Designing an antibody Fv against a DUF1707 domain-containing protein

This largely helical site on a DUF1707 domain-containing protein mixes acidic, basic and hydroxyl-bearing side chains with small nonpolar patches. A binder must cover it while compensating the polar groups for the water they lose.

Target: MNDDFENQTGPKGRARILERLDKMVTLGRVTETEAARLRAAADMDQFDDAVRSIRVRHAGARLDAAVEGGQMTQEEADAYLERLGKGEHPRSLRTHLSKLHPRSHT

Starting antibody: VH: EVQLLESGGGLVQPGGSLRLSCAASGFTLSTYYVSWVRQAPGKGLEWVSAIERYLKVTYYADSVKGRFTISRDNSKNTLYLQMNSLRAEDTAVYYCAKDISYSDKGIFWGQGTLVTVSS VL: DIVMTQSPDSLAVSLGERATINCKSSQSLFSGDYGKNALAWYQQKPGQPPKLLIYWASKRASGVPDRFSGSGSGTDFTLTISSLQAEDVAVYYCQQYNDPPYTFGQGTKVEIK

Backbone model:
Amino acid sequence: MNDDFENQTGPKGRARILERLDKMVTLGRVTETEAARLRAAADMDQFDDAVRSIRVRHAGARLDAAVEGGQMTQEEADAYLERLGKGEHPRSLRTHLSKLHPRSHT
Amino acid sequence: EVQLLESGGGLVQPGGSLRLSCAASGFTLSTYYVSWVRQAPGKGLEWVSAIERYLKVTYYADSVKGRFTISRDNSKNTLYLQMNSLRAEDTAVYYCAKDISYSDKGIFWGQGTLVTVSS
Amino acid sequence: DIVMTQSPDSLAVSLGERATINCKSSQSLFSGDYGKNALAWYQQKPGQPPKLLIYWASKRASGVPDRFSGSGSGTDFTLTISSLQAEDVAVYYCQQYNDPPYTFGQGTKVEIK
């Protein structure tokens, strides 16, 4: 799965994320501070905000690599992250990148 | 050109309050992880607080939790640090800093603003 | 919090000689998302804000001279100045950015012997 949190919505999605959380921390996909915030969330809104923060960090890492590799511009990467941070749920980053500049290598 | 300009420092008595501002120009603050870092006279750098890009998720050093509040006003492109219940050990130059991440393009420090907490 | 410990606290090195600064973290700084160690080195001269030298443990920031290099992984990291110049007199800090709070080492003062 390119996005650990894709299709993990609602109470069932929360339960699934919490069950996997220790493993995600061990693998370095979620930090200890992020895990603590997820566990401490008082309601679904706080939980969703915590998840969104992690998704923004994950997407940022992959978009940084795409910009360095010439697959997209910094402006395109910033626009994607802005949408994700506002709670818009664009398709997975892999799908998004394939639509922008699939063959801009020279 | 990218700039960060801190202001709002000054002399304050213990137990007092002060609000620091960091005005950003040349980039949009909300697209970056931004933080406050302080340096007491003759001492090293201490990370104080940060706010996530795009979100209102905030982080604090244990030494300031419950006393300091970081916030961002996107319409003014400005970062704030509200400092309450100030103590002598809060005396420092306070810097705001834009994001340390994958590349050095996002790392800028302001010139700092001095906060002195003294009777 | 991840504790960052630098050694030595101060270092006197003759012009043109090698200066070596060590930084140890209380937890691994390996970022699974980036596949790299989230460790930076800064230089600070009196009255100035810090200047980034090295990020991701070993990558030089733009405009930083080749004599500065970073190495290490996991919990043990090193900044090397291969041939010390007069302008390199400063305090050097390591910083982790793997998990907030993004803590700093206590600093190492480098002087000309």

All structures and binding outcomes here come from computation rather than experiment. Numbering is sequential along each chain, and antibody residues are marked heavy or light. Each mutant is compared with the parent sequence, the best design so far, which changes only where stated.

1. Would heavy L55→V + light N98→Y be preferred over the parent sequence? Yes, it is predicted to bind better and becomes the parent. In CDR-H2, valine keeps leucine's contacts with target R52 and S53 and adds G85. In CDR-L3, tyrosine rests against target T31, which asparagine only grazes. Closer fit at either position may explain the gain.

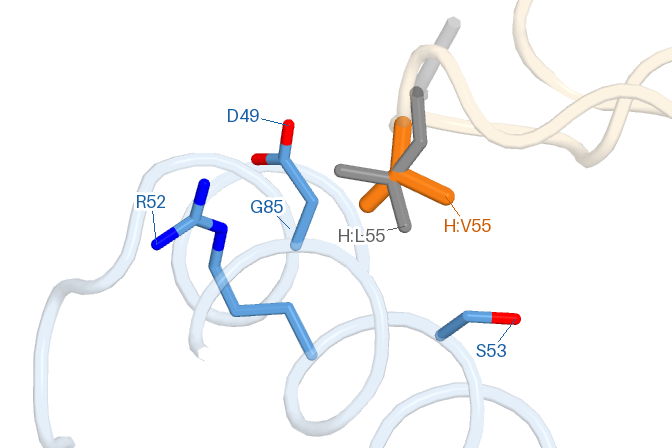
Heavy L55→V, with the old side chain gray, the new one orange, and target D49, R52, S53 and G85 blue. Throughout, dashed lines are the polar contacts of just the one model drawn; only those that persist from model to model count as bonds in the text.

2. Judge heavy S103→N: does binding drop? No, predicted binding holds steady. This CDR-H3 serine hydrogen-bonds to target D64 through its backbone, whereas asparagine only brushes that residue, suggesting the bond contributes little.

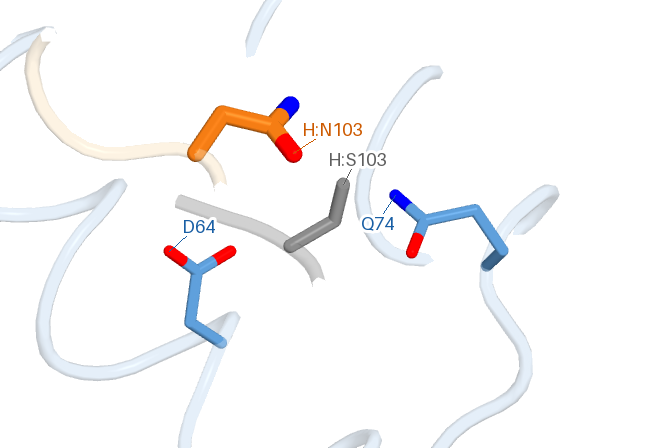
Heavy S103→N beside target D64 and Q74.

3. Does heavy E52→N + light D99→R improve binding, or is it a liability? It is a severe predicted liability. Heavy E52 scarcely reaches target S53, but light D99 hydrogen-bonds to target T31 and T33. The mutant cannot be placed reliably, so its contacts are unknown. A long, positive arginine plausibly cannot replace a compact hydrogen-bond acceptor, though neither substitution is isolated.

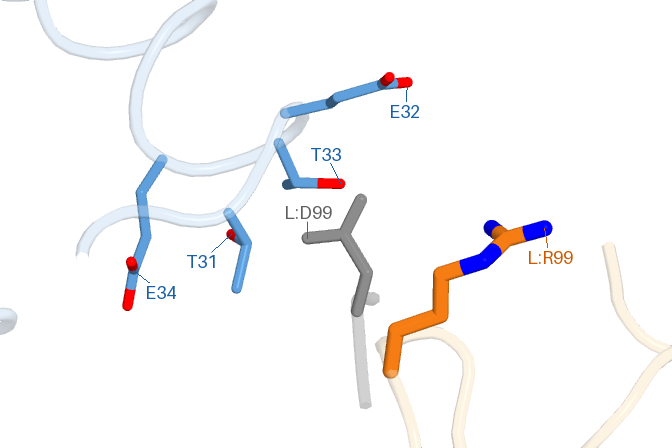
Light D99→R beside target T31, E32, T33 and E34.

4. Is it true that heavy E52→R + heavy Y59→L leaves binding unaffected? Yes, modelled binding is essentially unchanged. Arginine turns a marginal contact with target S53 into a hydrogen bond, while leucine gives up tyrosine's packing against target T33. Gains and losses may cancel.

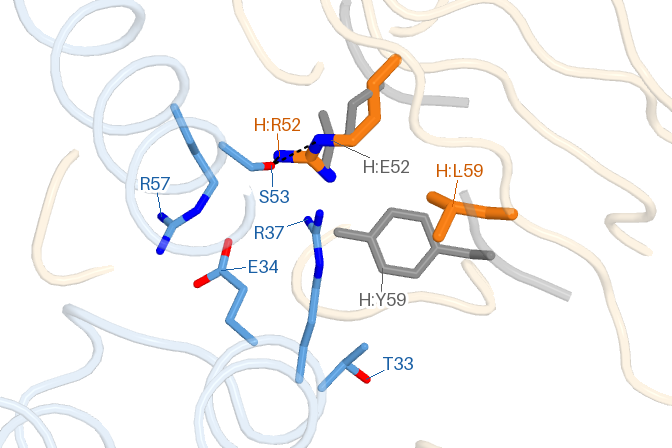
Heavy E52→R + heavy Y59→L near target T33, R37 and S53.

5. Does heavy T58→E favor or disfavor binding? In the prediction it does neither. Both residues hydrogen-bond to target R37 through the backbone, which probably makes the side chain unimportant.

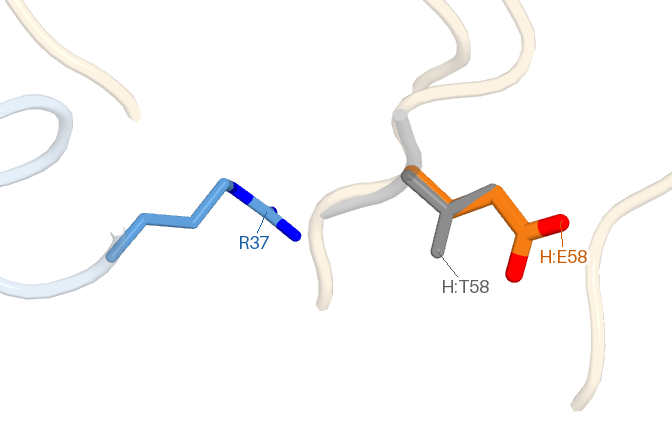
Heavy T58→E beside target R37.

6. Would heavy S103→R + light P100→A engage the target better than the parent sequence? Yes, computed binding improves, and both substitutions are kept. Arginine trades the backbone bond to target D64 for packing against Q74 and a salt bridge to D78. Alanine retains proline's backbone bond to target T33 but not its packing. The charge pairing looks suitable, yet either substitution could be responsible.

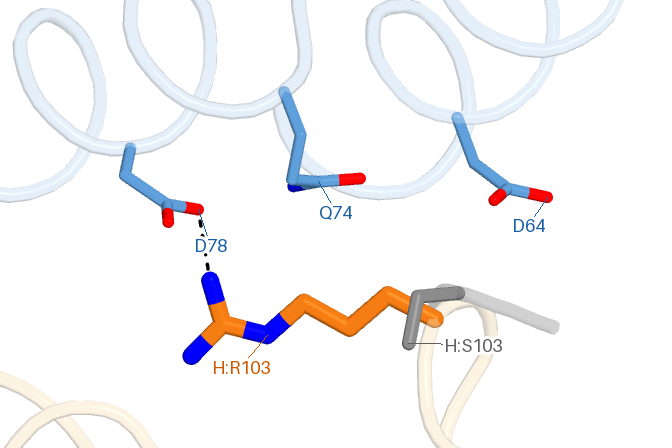
Heavy S103→R near target D64, Q74 and D78.

7. Judge light G32→V: does binding drop? No, predicted binding climbs, and valine is carried forward. This CDR-L1 glycine has no lasting contact, whereas valine lies against target G28. The added nonpolar surface probably fills a gap beside that target loop.

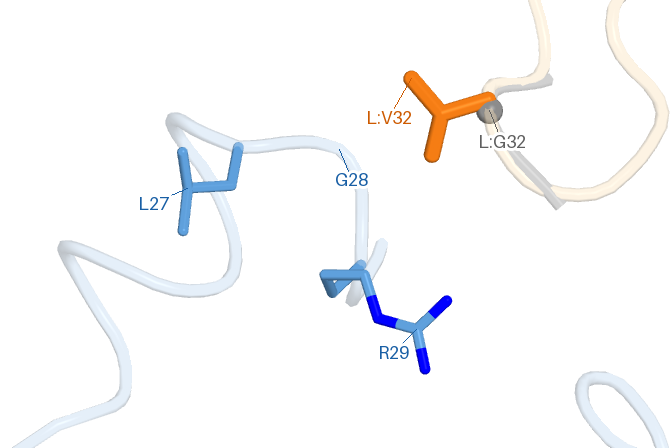
Light G32→V beside target L27, G28 and R29.

8. Is heavy R103→S + light K59→T an improvement or a liability? Neither; it is predicted to be neutral. Serine loses the salt bridge to target D78, and light position 59 makes no stable contact either way. The bridge seems dispensable, though a hydrogen bond gained between light Y34 and target D64 may compensate.

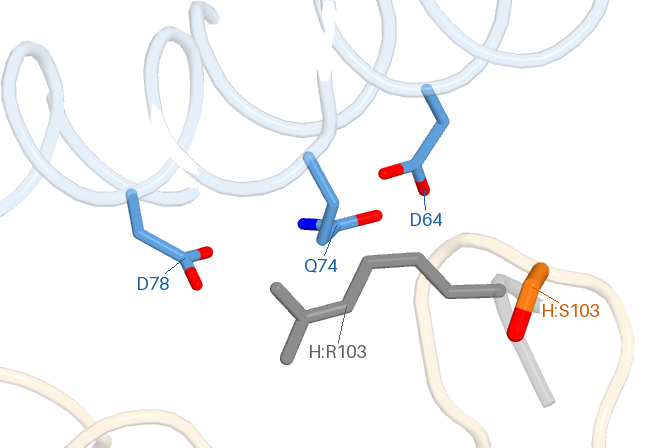
Heavy R103→S near target D64, Q74 and D78.

9. Is it true that heavy Y54→V + light V32→P leaves binding unaffected? No, binding is expected to drop. Heavy V54 loses tyrosine's hydrogen bond to target D78, keeps L81 and E82, and adds V56 and G85. Proline still meets target G28. The contacts give no clear answer; the missing aromatic ring or a constrained light loop could be responsible.

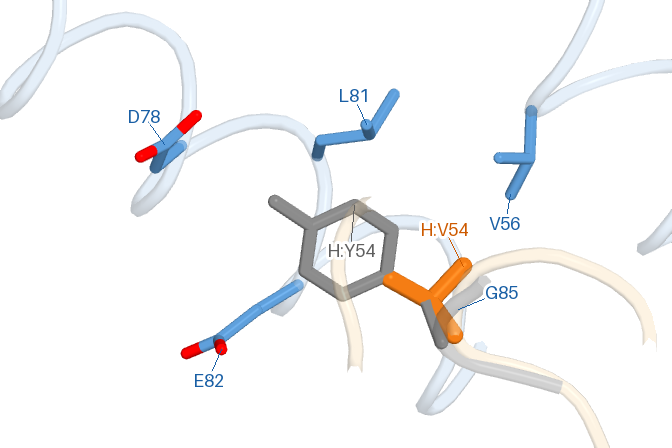
Heavy Y54→V among target V56, D78, L81 and E82.

10. Does heavy R53→W + light V32→T + light Y98→S favor or disfavor binding? It strongly disfavors predicted binding. Tryptophan settles against target L81, which arginine only skims, and threonine swaps packing for a hydrogen bond to the backbone of target G28. Serine largely loses tyrosine's contact with target T31. Reduced light-chain packing may be the cost, though tryptophan's bulk could also matter.

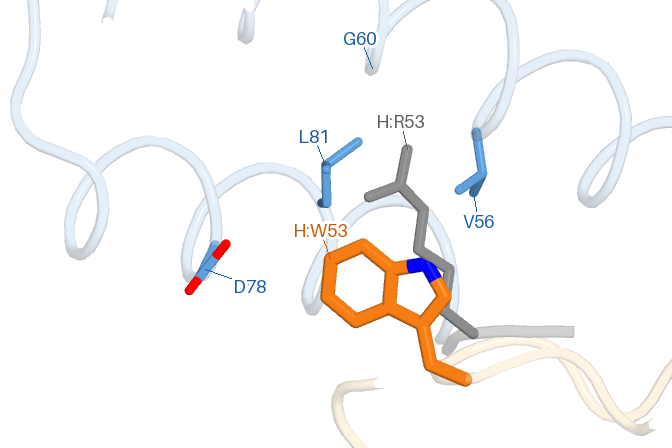
Heavy R53→W near target V56, G60 and L81.

11. Would light S31→N be preferred over the parent sequence? No; neither is predicted to bind better. Neither serine nor asparagine holds a contact with the target here, which fits the outcome.

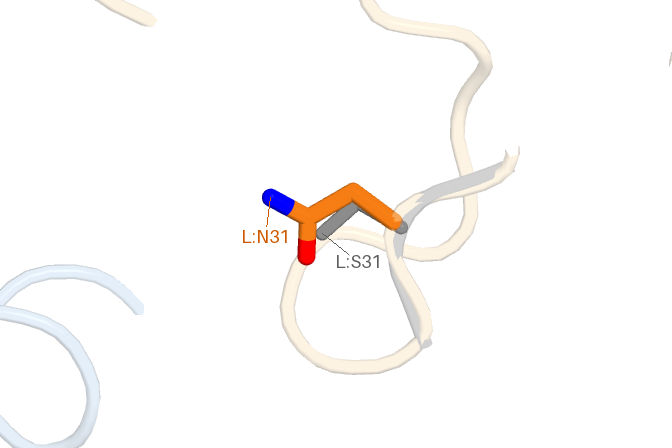
Light S31→N, with no target residue close enough to draw.

12. Judge heavy R103→H + light Y34→F: does binding drop? No, computed binding stays level. Histidine replaces the salt bridge to target D78 with hydrogen bonds and packing at D64 and Q74. Phenylalanine preserves the contact with target A61, suggesting that the ring suffices here without its hydroxyl.

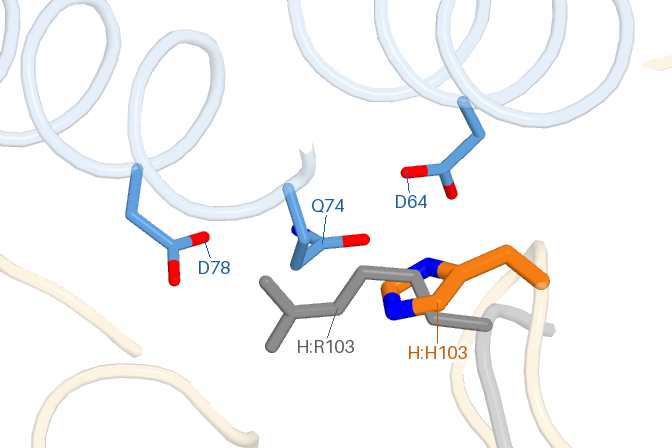
Heavy R103→H near target D64, Q74 and D78.

13. Does light Y34→W + light D99→E improve binding, or is it a liability? It is a major liability in the prediction. Tryptophan leaves target A61 for D64, A65 and E68. Glutamate still touches target T31 but loses aspartate's hydrogen bonds to T31 and T33. Either larger side chain may push the interface out of register, despite the conserved chemistry.

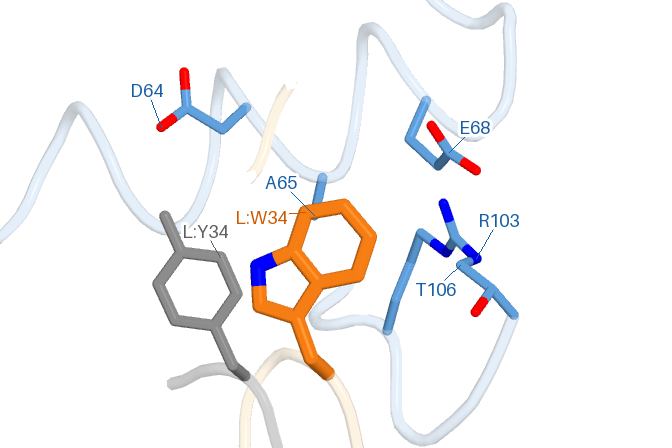
Light Y34→W near target D64, A65 and E68, with the old binder laid onto the new pose.

14. Is it true that heavy K56→I + heavy Y102→H leaves binding unaffected? Yes, predicted binding is much the same. Heavy position 56 makes no stable contact in either form, and histidine, like tyrosine, only grazes target D64, while also brushing E68. Both positions appear peripheral.

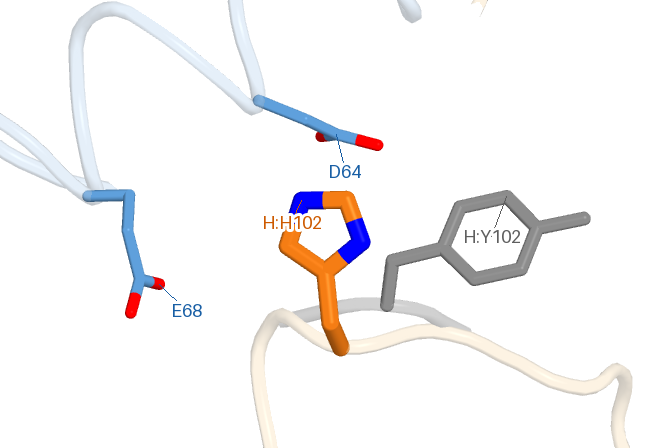
Heavy Y102→H beside target D64 and E68.

15. Does heavy T58→Q + heavy R103→S favor or disfavor binding? As modelled, it does neither. Glutamine keeps the backbone bond to target R37, while serine forfeits the salt bridge to target D78, again suggesting that the bridge is optional.

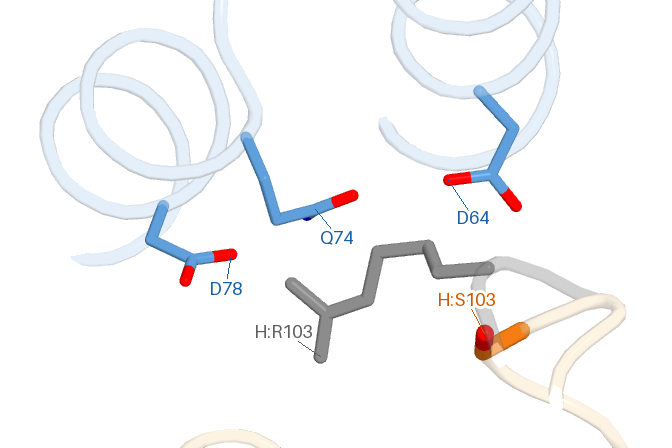
Heavy R103→S beside target D64, Q74 and D78.

16. Would heavy Y54→E + light D33→E + light D99→L be preferred over the parent sequence? No, the parent is predicted to bind far better. No trustworthy bound arrangement emerges, so explanations are tentative. Heavy E54 would put negative charge near target D78 and E82, light E33 lengthens a side chain that pairs with target R29 and R57, and leucine's side chain cannot hydrogen-bond to target T31 or T33.

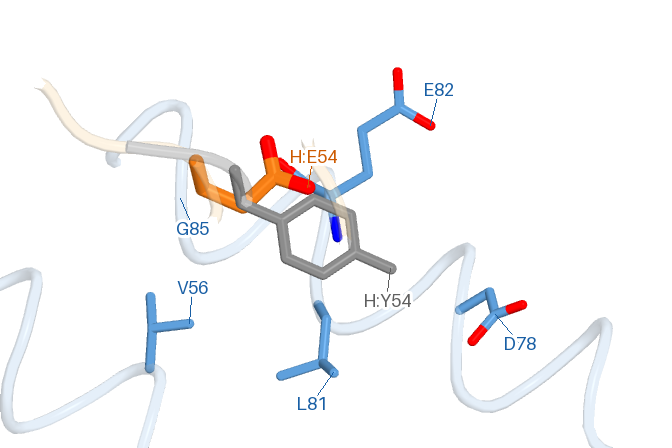
Heavy Y54→E among target D78, L81 and E82.

17. Judge heavy L29→F + heavy Y33→N + light S31→N: does binding drop? No, predicted binding rises, and all three are kept. Neither CDR-H1 position holds a target contact before or after, and light N31 just reaches target R57. Elsewhere, heavy T31 gains contact with target D78 and heavy V55 with target D49, while light Y34 hydrogen-bonds to target D64. Since light S31→N alone is neutral, the heavy substitutions probably contribute, perhaps by reshaping their loop.

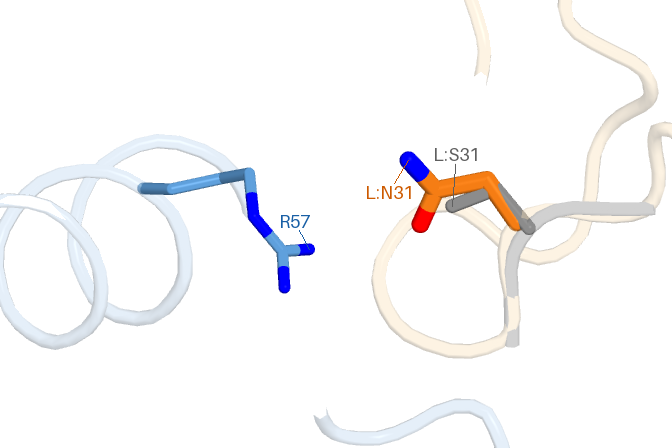
Light S31→N beside target R57.

18. Is heavy V55→L + light N31→D + light Y98→F an improvement or a liability? It is a large predicted liability. Leucine keeps target R52 and S53 but loses D49 and G85, and phenylalanine loosens the contact with target T31. Aspartate, like asparagine, hardly meets target R57. Poorer packing is a plausible cause, but the three effects cannot be separated.

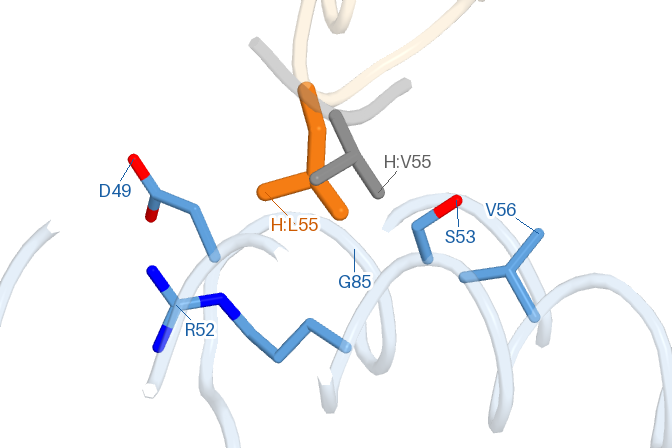
Heavy V55→L among target D49, R52, S53 and G85.

The best design is mutant 17, predicted to bind far better than the start, with a confidently modelled interface. It carries heavy L29→F + Y33→N + L55→V + S103→R and light S31→N + G32→V + N98→Y + P100→A.

Final antibody: VH: EVQLLESGGGLVQPGGSLRLSCAASGFTFSTYNVSWVRQAPGKGLEWVSAIERYVKVTYYADSVKGRFTISRDNSKNTLYLQMNSLRAEDTAVYYCAKDISYRDKGIFWGQGTLVTVSS VL: DIVMTQSPDSLAVSLGERATINCKSSQSLFNVDYGKNALAWYQQKPGQPPKLLIYWASKRASGVPDRFSGSGSGTDFTLTISSLQAEDVAVYYCQQYYDAPYTFGQGTKVEIK

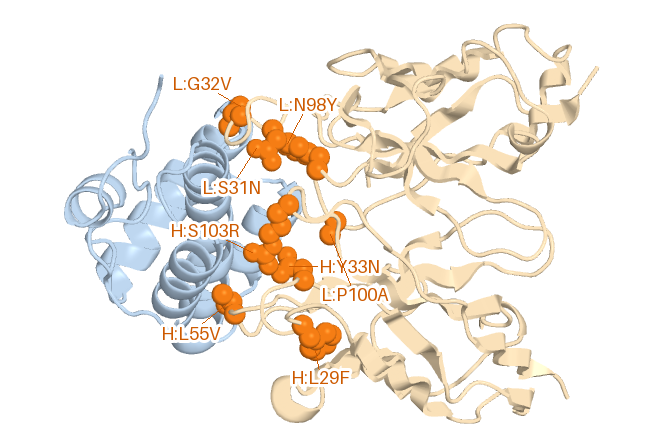
The final complex, with the target pale blue, the antibody pale orange, and side chains that differ from the start as orange spheres.

On the light chain, the predictions favor short acids: D99 to hydrogen-bond with target T31 and T33, and D33 to pair with target R29 and R57. Around these they favor light V32 against target G28, light Y98 against target T31, and tyrosine or phenylalanine at light 34 against target A61. On the heavy chain, they favor a compact V55 among target D49, R52, S53 and G85, and an aromatic Y54 over target L81 and E82. Heavy F29 and N33 may help indirectly, while heavy 58 and 103 accept varied polar side chains.

The predictions argue most consistently against replacing light D99, even with glutamate. They also caution against enlarging light 34 or heavy 55, or removing tyrosine from heavy 54 or light 98. Only the benefit of light V32 is isolated by a single substitution; the other preferences are inferred from combinations. Overall, they favor close fit and well-placed hydrogen bonds over simply adding charge or bulk.